Student: The target is the flagellar assembly factor FliW, from Myxococcota: MIRIKSTRFGDVEVADEAVIEFDQGVFGFPREKEFVLLEHPDSDDFGYLQSTRTSWLAFPVMDATLLAPAYPVPSPSVIAEAAGLGDEELAMLLILIADAQGSIEVNLLAPLVIDLKTRRGAQVMLDPTRYSARFPLRKGSSSEAAHG

The starting minibinder is: SLEELEELEEEIEEAFENAEEGEDAEEEMEKLLKKLLELAKNFEGFDEEFSKDFAEDVEEAQERFKKANSPALRLLYILNYFSAFSEYVFERLQ

Computed backbone of the complex, before any changes:
């Protein structure tokens, strides 16, 4: 068991096996090499990739399979080769970006890829001519109450 | 201060649109990184460790910007910084 400090979740204890190692960090954060995936308290579809060493650092994420079939994900072997990971039991997470108006966008261009067997991850850049870094998500069915 | 974050968001959105159109936005991206750094240092309620860690990462990104040969990669650095920074700000305002 390891103890993690998070400005969002307070003190959290996780199993040692819950730690995901990003040997190259993520884009912009090359020195952040260890993260855990924490669930969002209000939703099963969203979570946070929380740094184990930097309490303020967490990325909001969602499982890429929730966007199927609108997200044409490359085959596991292509993703694994790009990430430098094995090609069995891969999970793919997408970083979310909330704008000032409360809309949510998803980074389809640079997914987080996690090898569930080795607990190693990487952020990979896909083809920028095919994948948007700011793909809009719809908030819900009510357009009139979108800001209320 | 929230107004400054909203202005930065609009500038980031424009930079992404320009990069997708193939325009050279390197100078605009460096300007955005400097604004992020200034916001991180001047946000009331942020601790010194946050400001130091964030500033060091932004400074490293500026060096990688100069070495990167892809506009998309440069914007991905900014996008990750913005996502992490805005999430931390929204958390602290609740």
């Amino acid at each position: 068991m390891i103890r993690i400090k998070s400005t969002r979740f307070g003190d959290v204890e996780v199993a040692d096996e819950a730690v995901i190692e990003f040997d190259q960090g993520v884009f912009g954060f090359p020195r952040e090499k260890e993260f855990v995936l924490l669930e969002h308290p209000d939703s099963d579809d969203f979570g946070y990739l929380q740094s184990t060493r930097t309490s303020w650092l967490a990325f909001p994420v969602m499982d890429a399979t929730l966007l199927a079939p609108a997200y044409p994900v490359p085959s596991p072997s292509v993703i694994a080769e790009a990430a430098g990971l094995g090609d069995e039991e891969l999970a793919m997470l997408l970083i979310l970006i909330a704008d000032a108006q409360g809309s949510i966008e998803v980074n389809l261009l640079a997914p987080l890829v996690i090898d569930l067997k080795t607990r190693r991850g990487a952020q990979v850049m896909l083809d920028p001519t095919r994948y948007s870094a700011r793909f809009p998500l719809r908030k819900g069915s009510s357009s009139e109450a979108a800001h209320g | 201060s929230l107004e400054e974050l909203e202005e930065l968001e609009e500038e980031i959105e424009e930079a992404f649109e320009n990069a997708e159109e193939g325009e050279d936005a390197e100078e605009e991206m460096e300007k955005l990184l400097k604004k992020l750094l200034e916001l991180a240092k001047n946000f009331e309620g942020f601790d010194e460790e946050f400001s130091k860690d964030f500033a060091e990462d932004v400074e490293e990104a500026q060096e990688r910007f100069k070495k990167a040969n892809s506009p998309a990669l440069r914007l991905l650095y900014i996008l990750n910084y913005f996502s992490a920074f805005s999430e931390y700000v929204f958390e602290r305002l609740q």

Tutor: All structures and outcomes here come from computational prediction, with no binding measured.

Student: What happens in the first round, when the binder's Glu87 goes to Asp?

Tutor: The substitution is predicted to be neutral, so the starting design remains the current lead. On helix 4, Glu87 forms a salt bridge with the target's Arg8 and a hydrogen bond to its Tyr48. The shorter Asp keeps the salt bridge but loses Tyr48, suggesting that this hydrogen bond is dispensable.

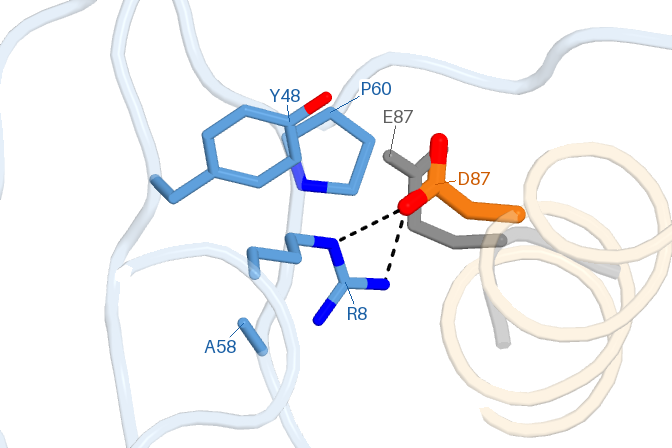
Glu87 to Asp, with the old side chain gray, the new one orange, and target residues including Arg8 and Tyr48 blue. Throughout, dashed lines are the polar contacts of just the one model drawn; some don't hold up in repeat predictions, and the text doesn't count them.

Student: What about Glu9 to Asn, on helix 1?

Tutor: Predicted binding is stronger, and this becomes the current lead. Glu9 hydrogen-bonds to the backbone of the target's Ala100 but sits against its negatively charged Asp99. Asn bonds to the target's Arg134 instead. Relief from repulsion and the new partner may both help.

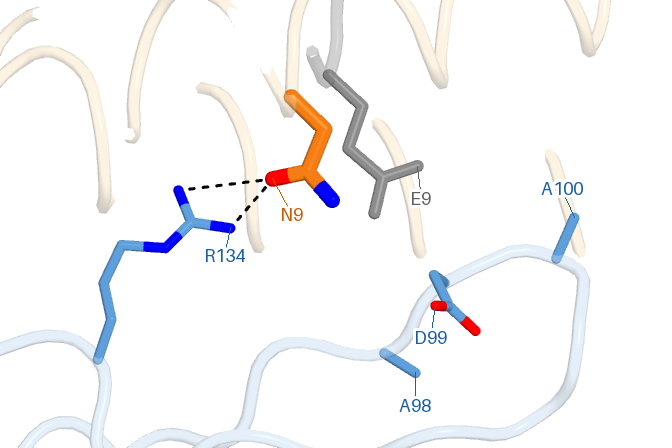
Glu9 to Asn, with target residues Asp99, Ala100 and Arg134.

Student: And Asn80 to Gln, on helix 4?

Tutor: Predicted binding is about the same, so Asn stays. Both amides hydrogen-bond to the target's Gln123 and the backbone of its Phe27. Gln loses contact with the target's Phe59, but preserving those bonds appears sufficient.

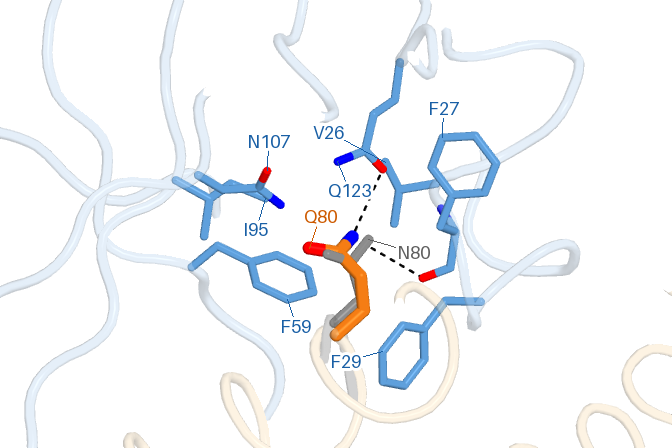
Asn80 to Gln, with target residues Phe27, Phe59 and Gln123.

Student: Suppose Tyr81 goes to Arg and Phe82 to Met together?

Tutor: The pair is predicted to be deleterious and is dropped. Like Tyr, Arg81 lies against the target's Gly28 and Phe29 and hydrogen-bonds to the Gly28 backbone. Met82 loses the grip Phe has on the target's Ile97. That loss could be responsible, as could a charge beside Phe29; this round cannot separate them.

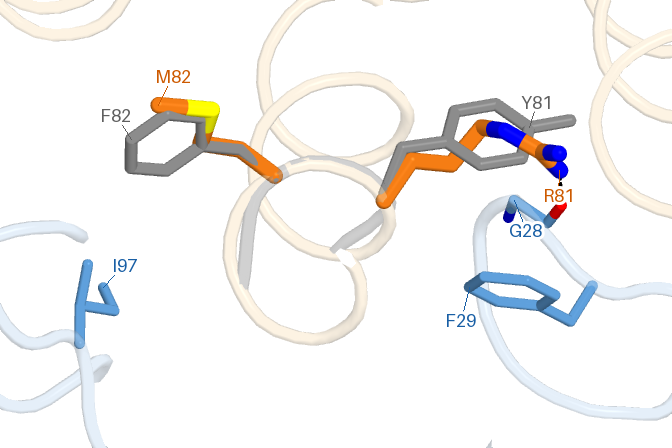
Tyr81 to Arg and Phe82 to Met, with target residues Gly28, Phe29 and Ile97.

Student: How does Arg64 to Lys fare, on helix 3?

Tutor: It is predicted to be neutral, leaving the current lead in place. Arg64 only grazes the target's Pro30, and Lys makes no lasting contact, so there seems little to lose.

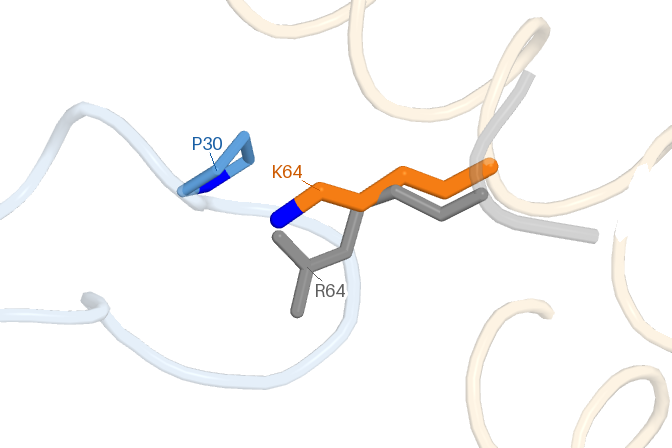
Arg64 to Lys, with the target's Pro30.

Student: What does Leu73 to Gln do?

Tutor: Predicted binding hardly changes, and Leu stays. Leu73, early in helix 4, rests on the target's Phe27, whereas the polar Gln just brushes its Met125. Other binder residues also cover Phe27, which may explain the tolerance.

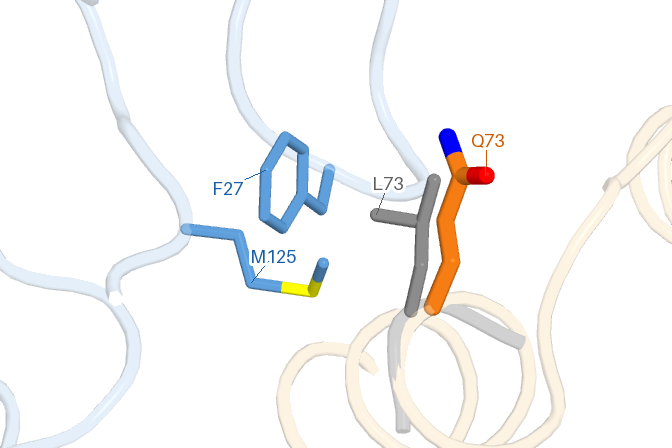
Leu73 to Gln, with target residues Phe27 and Met125.

Student: And Ala84 to Ile, further along that helix?

Tutor: This is predicted to be beneficial, and Ile84 joins Asn9 in the current lead. Ala reaches only the target's Phe59, while Ile also meets Phe29, Trp56, Leu57 and Ala58. The larger branched side chain probably fills a hydrophobic hollow. The gain comes even though the binder's Glu56 and Asp57 lose salt bridges to the target's Arg31.

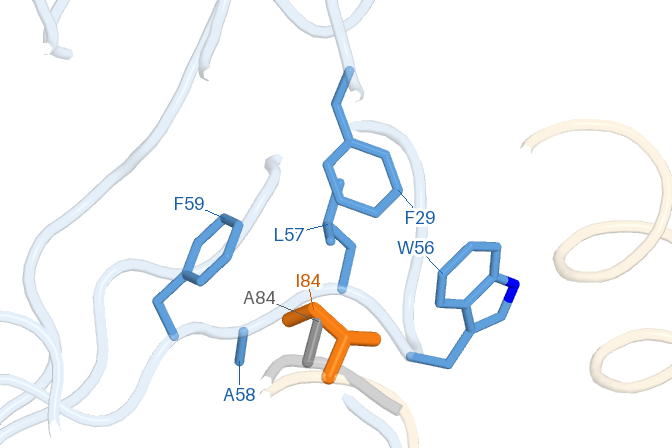
Ala84 to Ile, with target residues Phe29, Trp56, Leu57, Ala58 and Phe59.

Student: What if Asn80 goes to Thr?

Tutor: Predicted binding is weaker, so Asn is retained. Thr touches the target's Phe29 but gives up the hydrogen bonds to its Phe27 backbone and Gln123. Since Gln keeps both and is tolerated, the position seems to need an amide's reach and bonding ability.

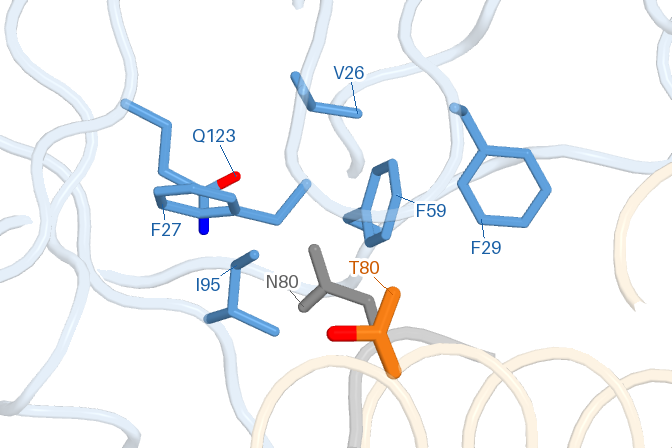
Asn80 to Thr, with target residues Phe27, Phe29 and Gln123.

Student: How about Tyr81 to Glu?

Tutor: That substitution is predicted to be deleterious and is set aside. Glu still lies against the target's Gly28 and Phe29 but loses the hydrogen bond to Gly28, and nearby binder contacts with the target's Leu96 and Ile97 disappear. A charge may sit poorly on this nonpolar patch, which would also fit the Arg result.

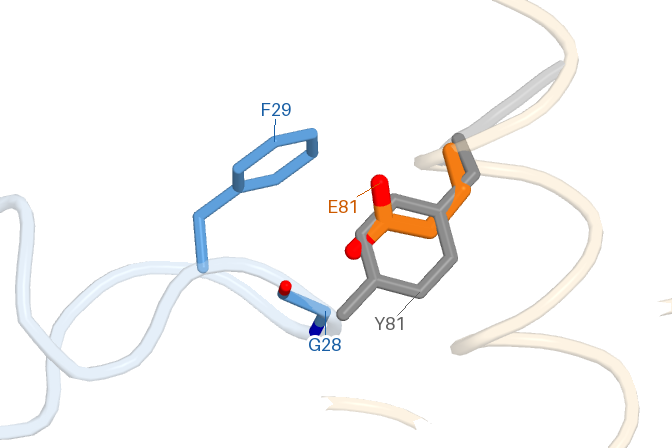
Tyr81 to Glu, with target residues Gly28 and Phe29.

Student: What comes of Asn9 to Lys with Phe50 to Tyr?

Tutor: Together they weaken predicted binding, and neither is kept. Lys9 gains salt bridges to the target's Asp99 and Glu105, but replaces the hydrogen bonding to its Arg134 with repulsion. Tyr50, on helix 3, contacts the target's Trp56 as Phe does, although the binder's Asp53 and Tyr88 leave that ring. Either substitution could be responsible.

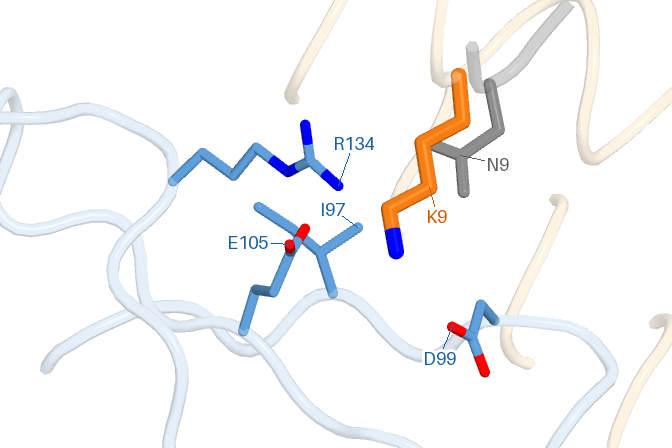
Asn9 to Lys, with target residues Asp99, Glu105 and Arg134.

Student: And Phe54 to Leu with Glu91 to Gln?

Tutor: The combination is predicted to be neutral, so the current lead stands. On helix 3, Leu54 trades the target's Trp56 for its Phe29, another hydrophobic partner. Near the end of helix 4, Gln91 preserves Glu's hydrogen bonds to the target's Thr7 and Arg8 backbone. A negative charge seems unnecessary there, though the two effects could offset each other.

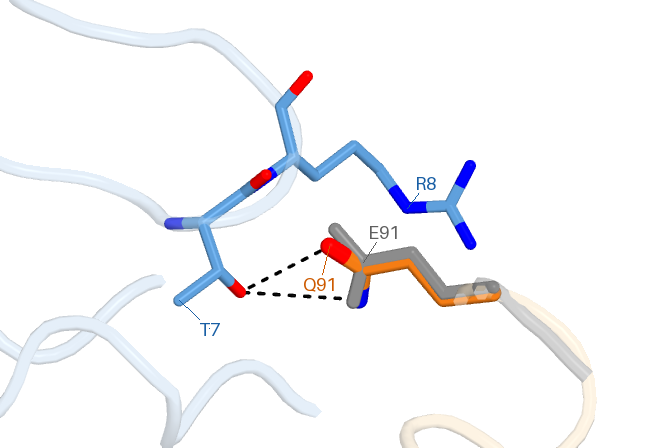
Glu91 to Gln, with target residues Thr7 and Arg8.

Student: What about Glu6 to Met with Leu73 to Lys?

Tutor: Predicted binding is weaker, and both are discarded. On helix 1, Met6 escapes Glu's repulsion with the target's Asp99 but loses a hydrogen bond to its Ala100 backbone, touching Gln101 instead. Lys73 still meets the target's Phe27, now bringing a charge near the ring. Neither can be singled out.

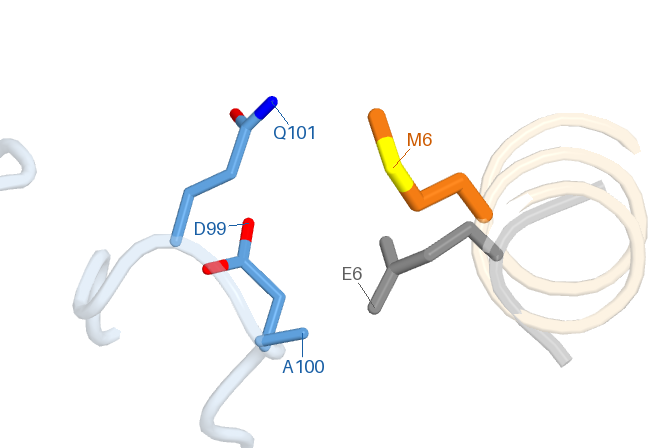
Glu6 to Met, with target residues Asp99, Ala100 and Gln101.

Student: What does Glu91 to Lys do alone?

Tutor: It is predicted to be deleterious, so Glu stays. Lys loses the hydrogen bonds to the target's Thr7 and Arg8 backbone, and puts a positive charge beside Arg8. Gln preserves those bonds, so their loss is a plausible cause.

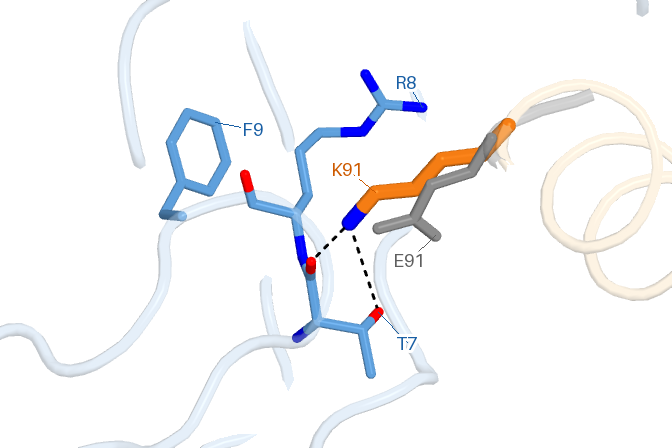
Glu91 to Lys, with target residues Thr7 and Arg8.

Student: And Phe82 to Leu?

Tutor: Predicted binding weakens, and Phe is kept. Both side chains touch the target's Ile97, so the local contacts do not explain the result. Farther away, the binder's Glu6 loses its bond to the target's Ala100. Perhaps the ring helps position the binder's helices.

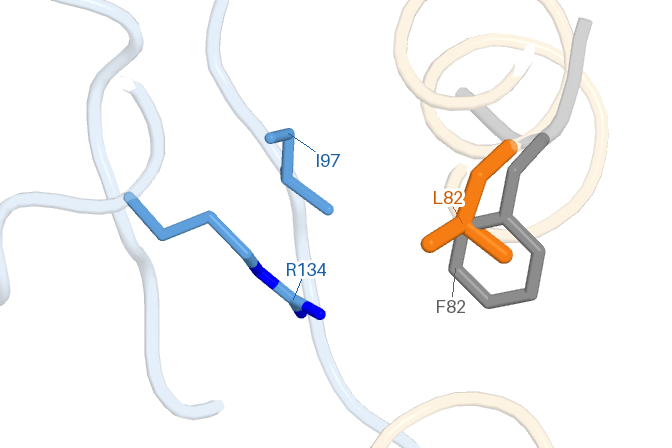
Phe82 to Leu, with target residues Ile97 and Arg134.

Student: How does Asn9 to Thr turn out?

Tutor: It is predicted to be deleterious, and the current lead keeps Asn. Thr loses the hydrogen bonding to the target's Arg134 and only skims its Asp99. Being uncharged is evidently not enough: Glu, Lys and Thr all lack the Arg134 bond, which suggests that it matters.

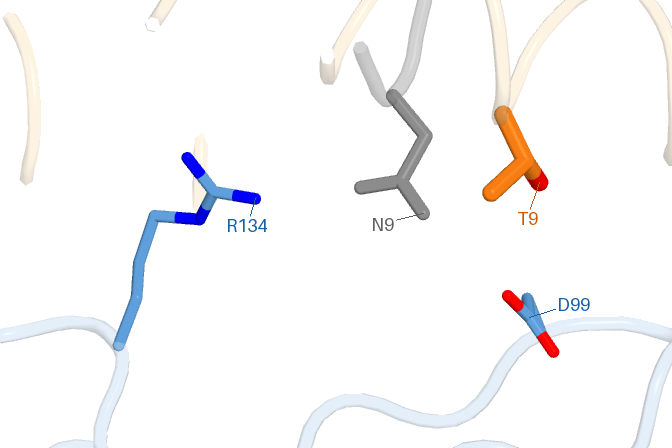
Asn9 to Thr, with target residues Asp99 and Arg134.

Student: What happens with Tyr81 to Leu and Glu91 to Arg together?

Tutor: Predicted binding is stronger, and both enter the current lead. Leu81 covers the target's Gly28 and Phe29 without Tyr's hydrogen bond, so Glu's trouble there may owe more to its charge than to the missing bond. Arg91 sits near the target's positive Arg8 but, unlike Lys, keeps a hydrogen bond to Thr7. Helix 3 also gains contacts with the target's Phe29, Pro30 and Arg31, while the binder's Glu6 leaves Asp99 and Ala100. Neither substitution appears alone, so the credit belongs to the pair.

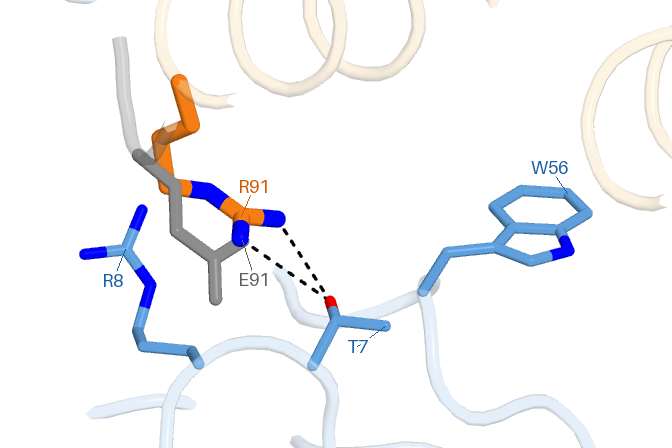
Glu91 to Arg, with target residues Thr7, Arg8 and Trp56.

Student: And Asp57 to Arg, on helix 3?

Tutor: The reversal is predicted to be neutral, so Asp stays. Asp57 forms a salt bridge with the target's Arg31 while sitting near its like-charged Glu32. Arg pairs with Glu32 instead, still touches Phe29, and adds contacts with the target's Thr54 and Trp56. With opposite charges side by side, this loop seems to accommodate either sign.

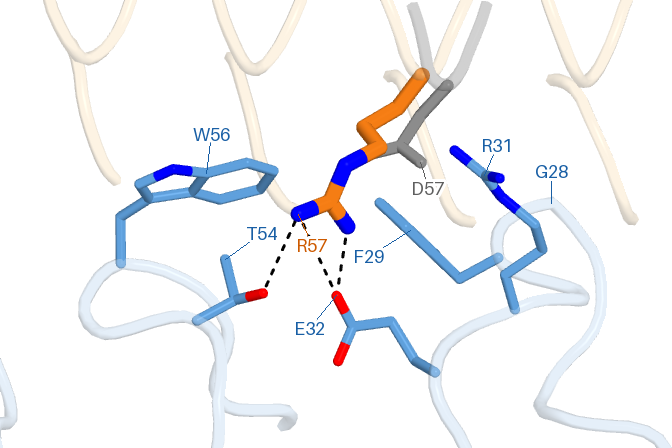
Asp57 to Arg, with target residues Phe29, Arg31, Glu32, Thr54 and Trp56.

Student: Which design comes out best overall?

Tutor: The one carrying Glu9 to Asn, Tyr81 to Leu, Ala84 to Ile and Glu91 to Arg. Its predicted binding is far stronger than the starting design's, and its interface is modelled with confidence.

Its sequence is: SLEELEELNEEIEEAFENAEEGEDAEEEMEKLLKKLLELAKNFEGFDEEFSKDFAEDVEEAQERFKKANSPALRLLYILNLFSIFSEYVFRRLQ

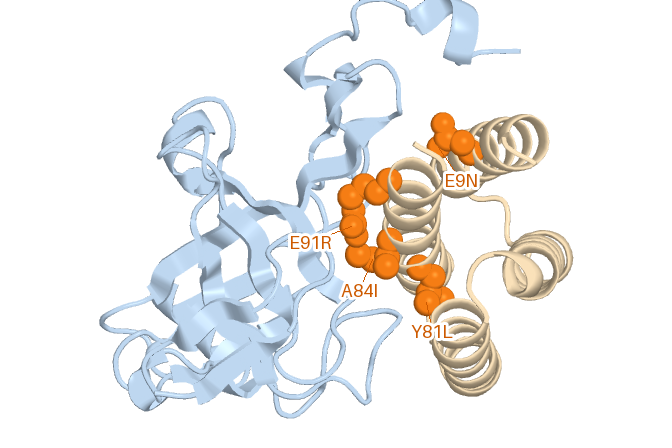
The final complex, with the target pale blue, the binder pale orange, and side chains that differ from the start as orange spheres.

Student: So what does this target want from a binder?

Tutor: The predictions favor a hydrophobic face on helix 4, with a bulky side chain such as Ile at 84 against the target's Phe29, Trp56, Leu57 and Phe59. They prefer Phe at 82, for unclear reasons, and an uncharged residue at 81, where Leu does well alongside Arg91. The binder's Leu76, Tyr77 and Leu79 extend this face, though no round varies them.

Among polar contacts, they favor an amide at 80 for the target's Phe27 backbone and Gln123, Asn at 9 for its Arg134, and a side chain at 91 that can hydrogen-bond to its Thr7. Either Glu or Asp serves at 87, opposite the target's Arg8, while binder positions 57, 64 and 73 tolerate the single substitutions tried.

They disfavor charge at 81, Thr at 9 or 80, Glu at 9, Leu at 82 and Lys at 91. Extra salt bridges alone are a poor guide here: the predictions more consistently reward hydrophobic filling and well-placed hydrogen bonds.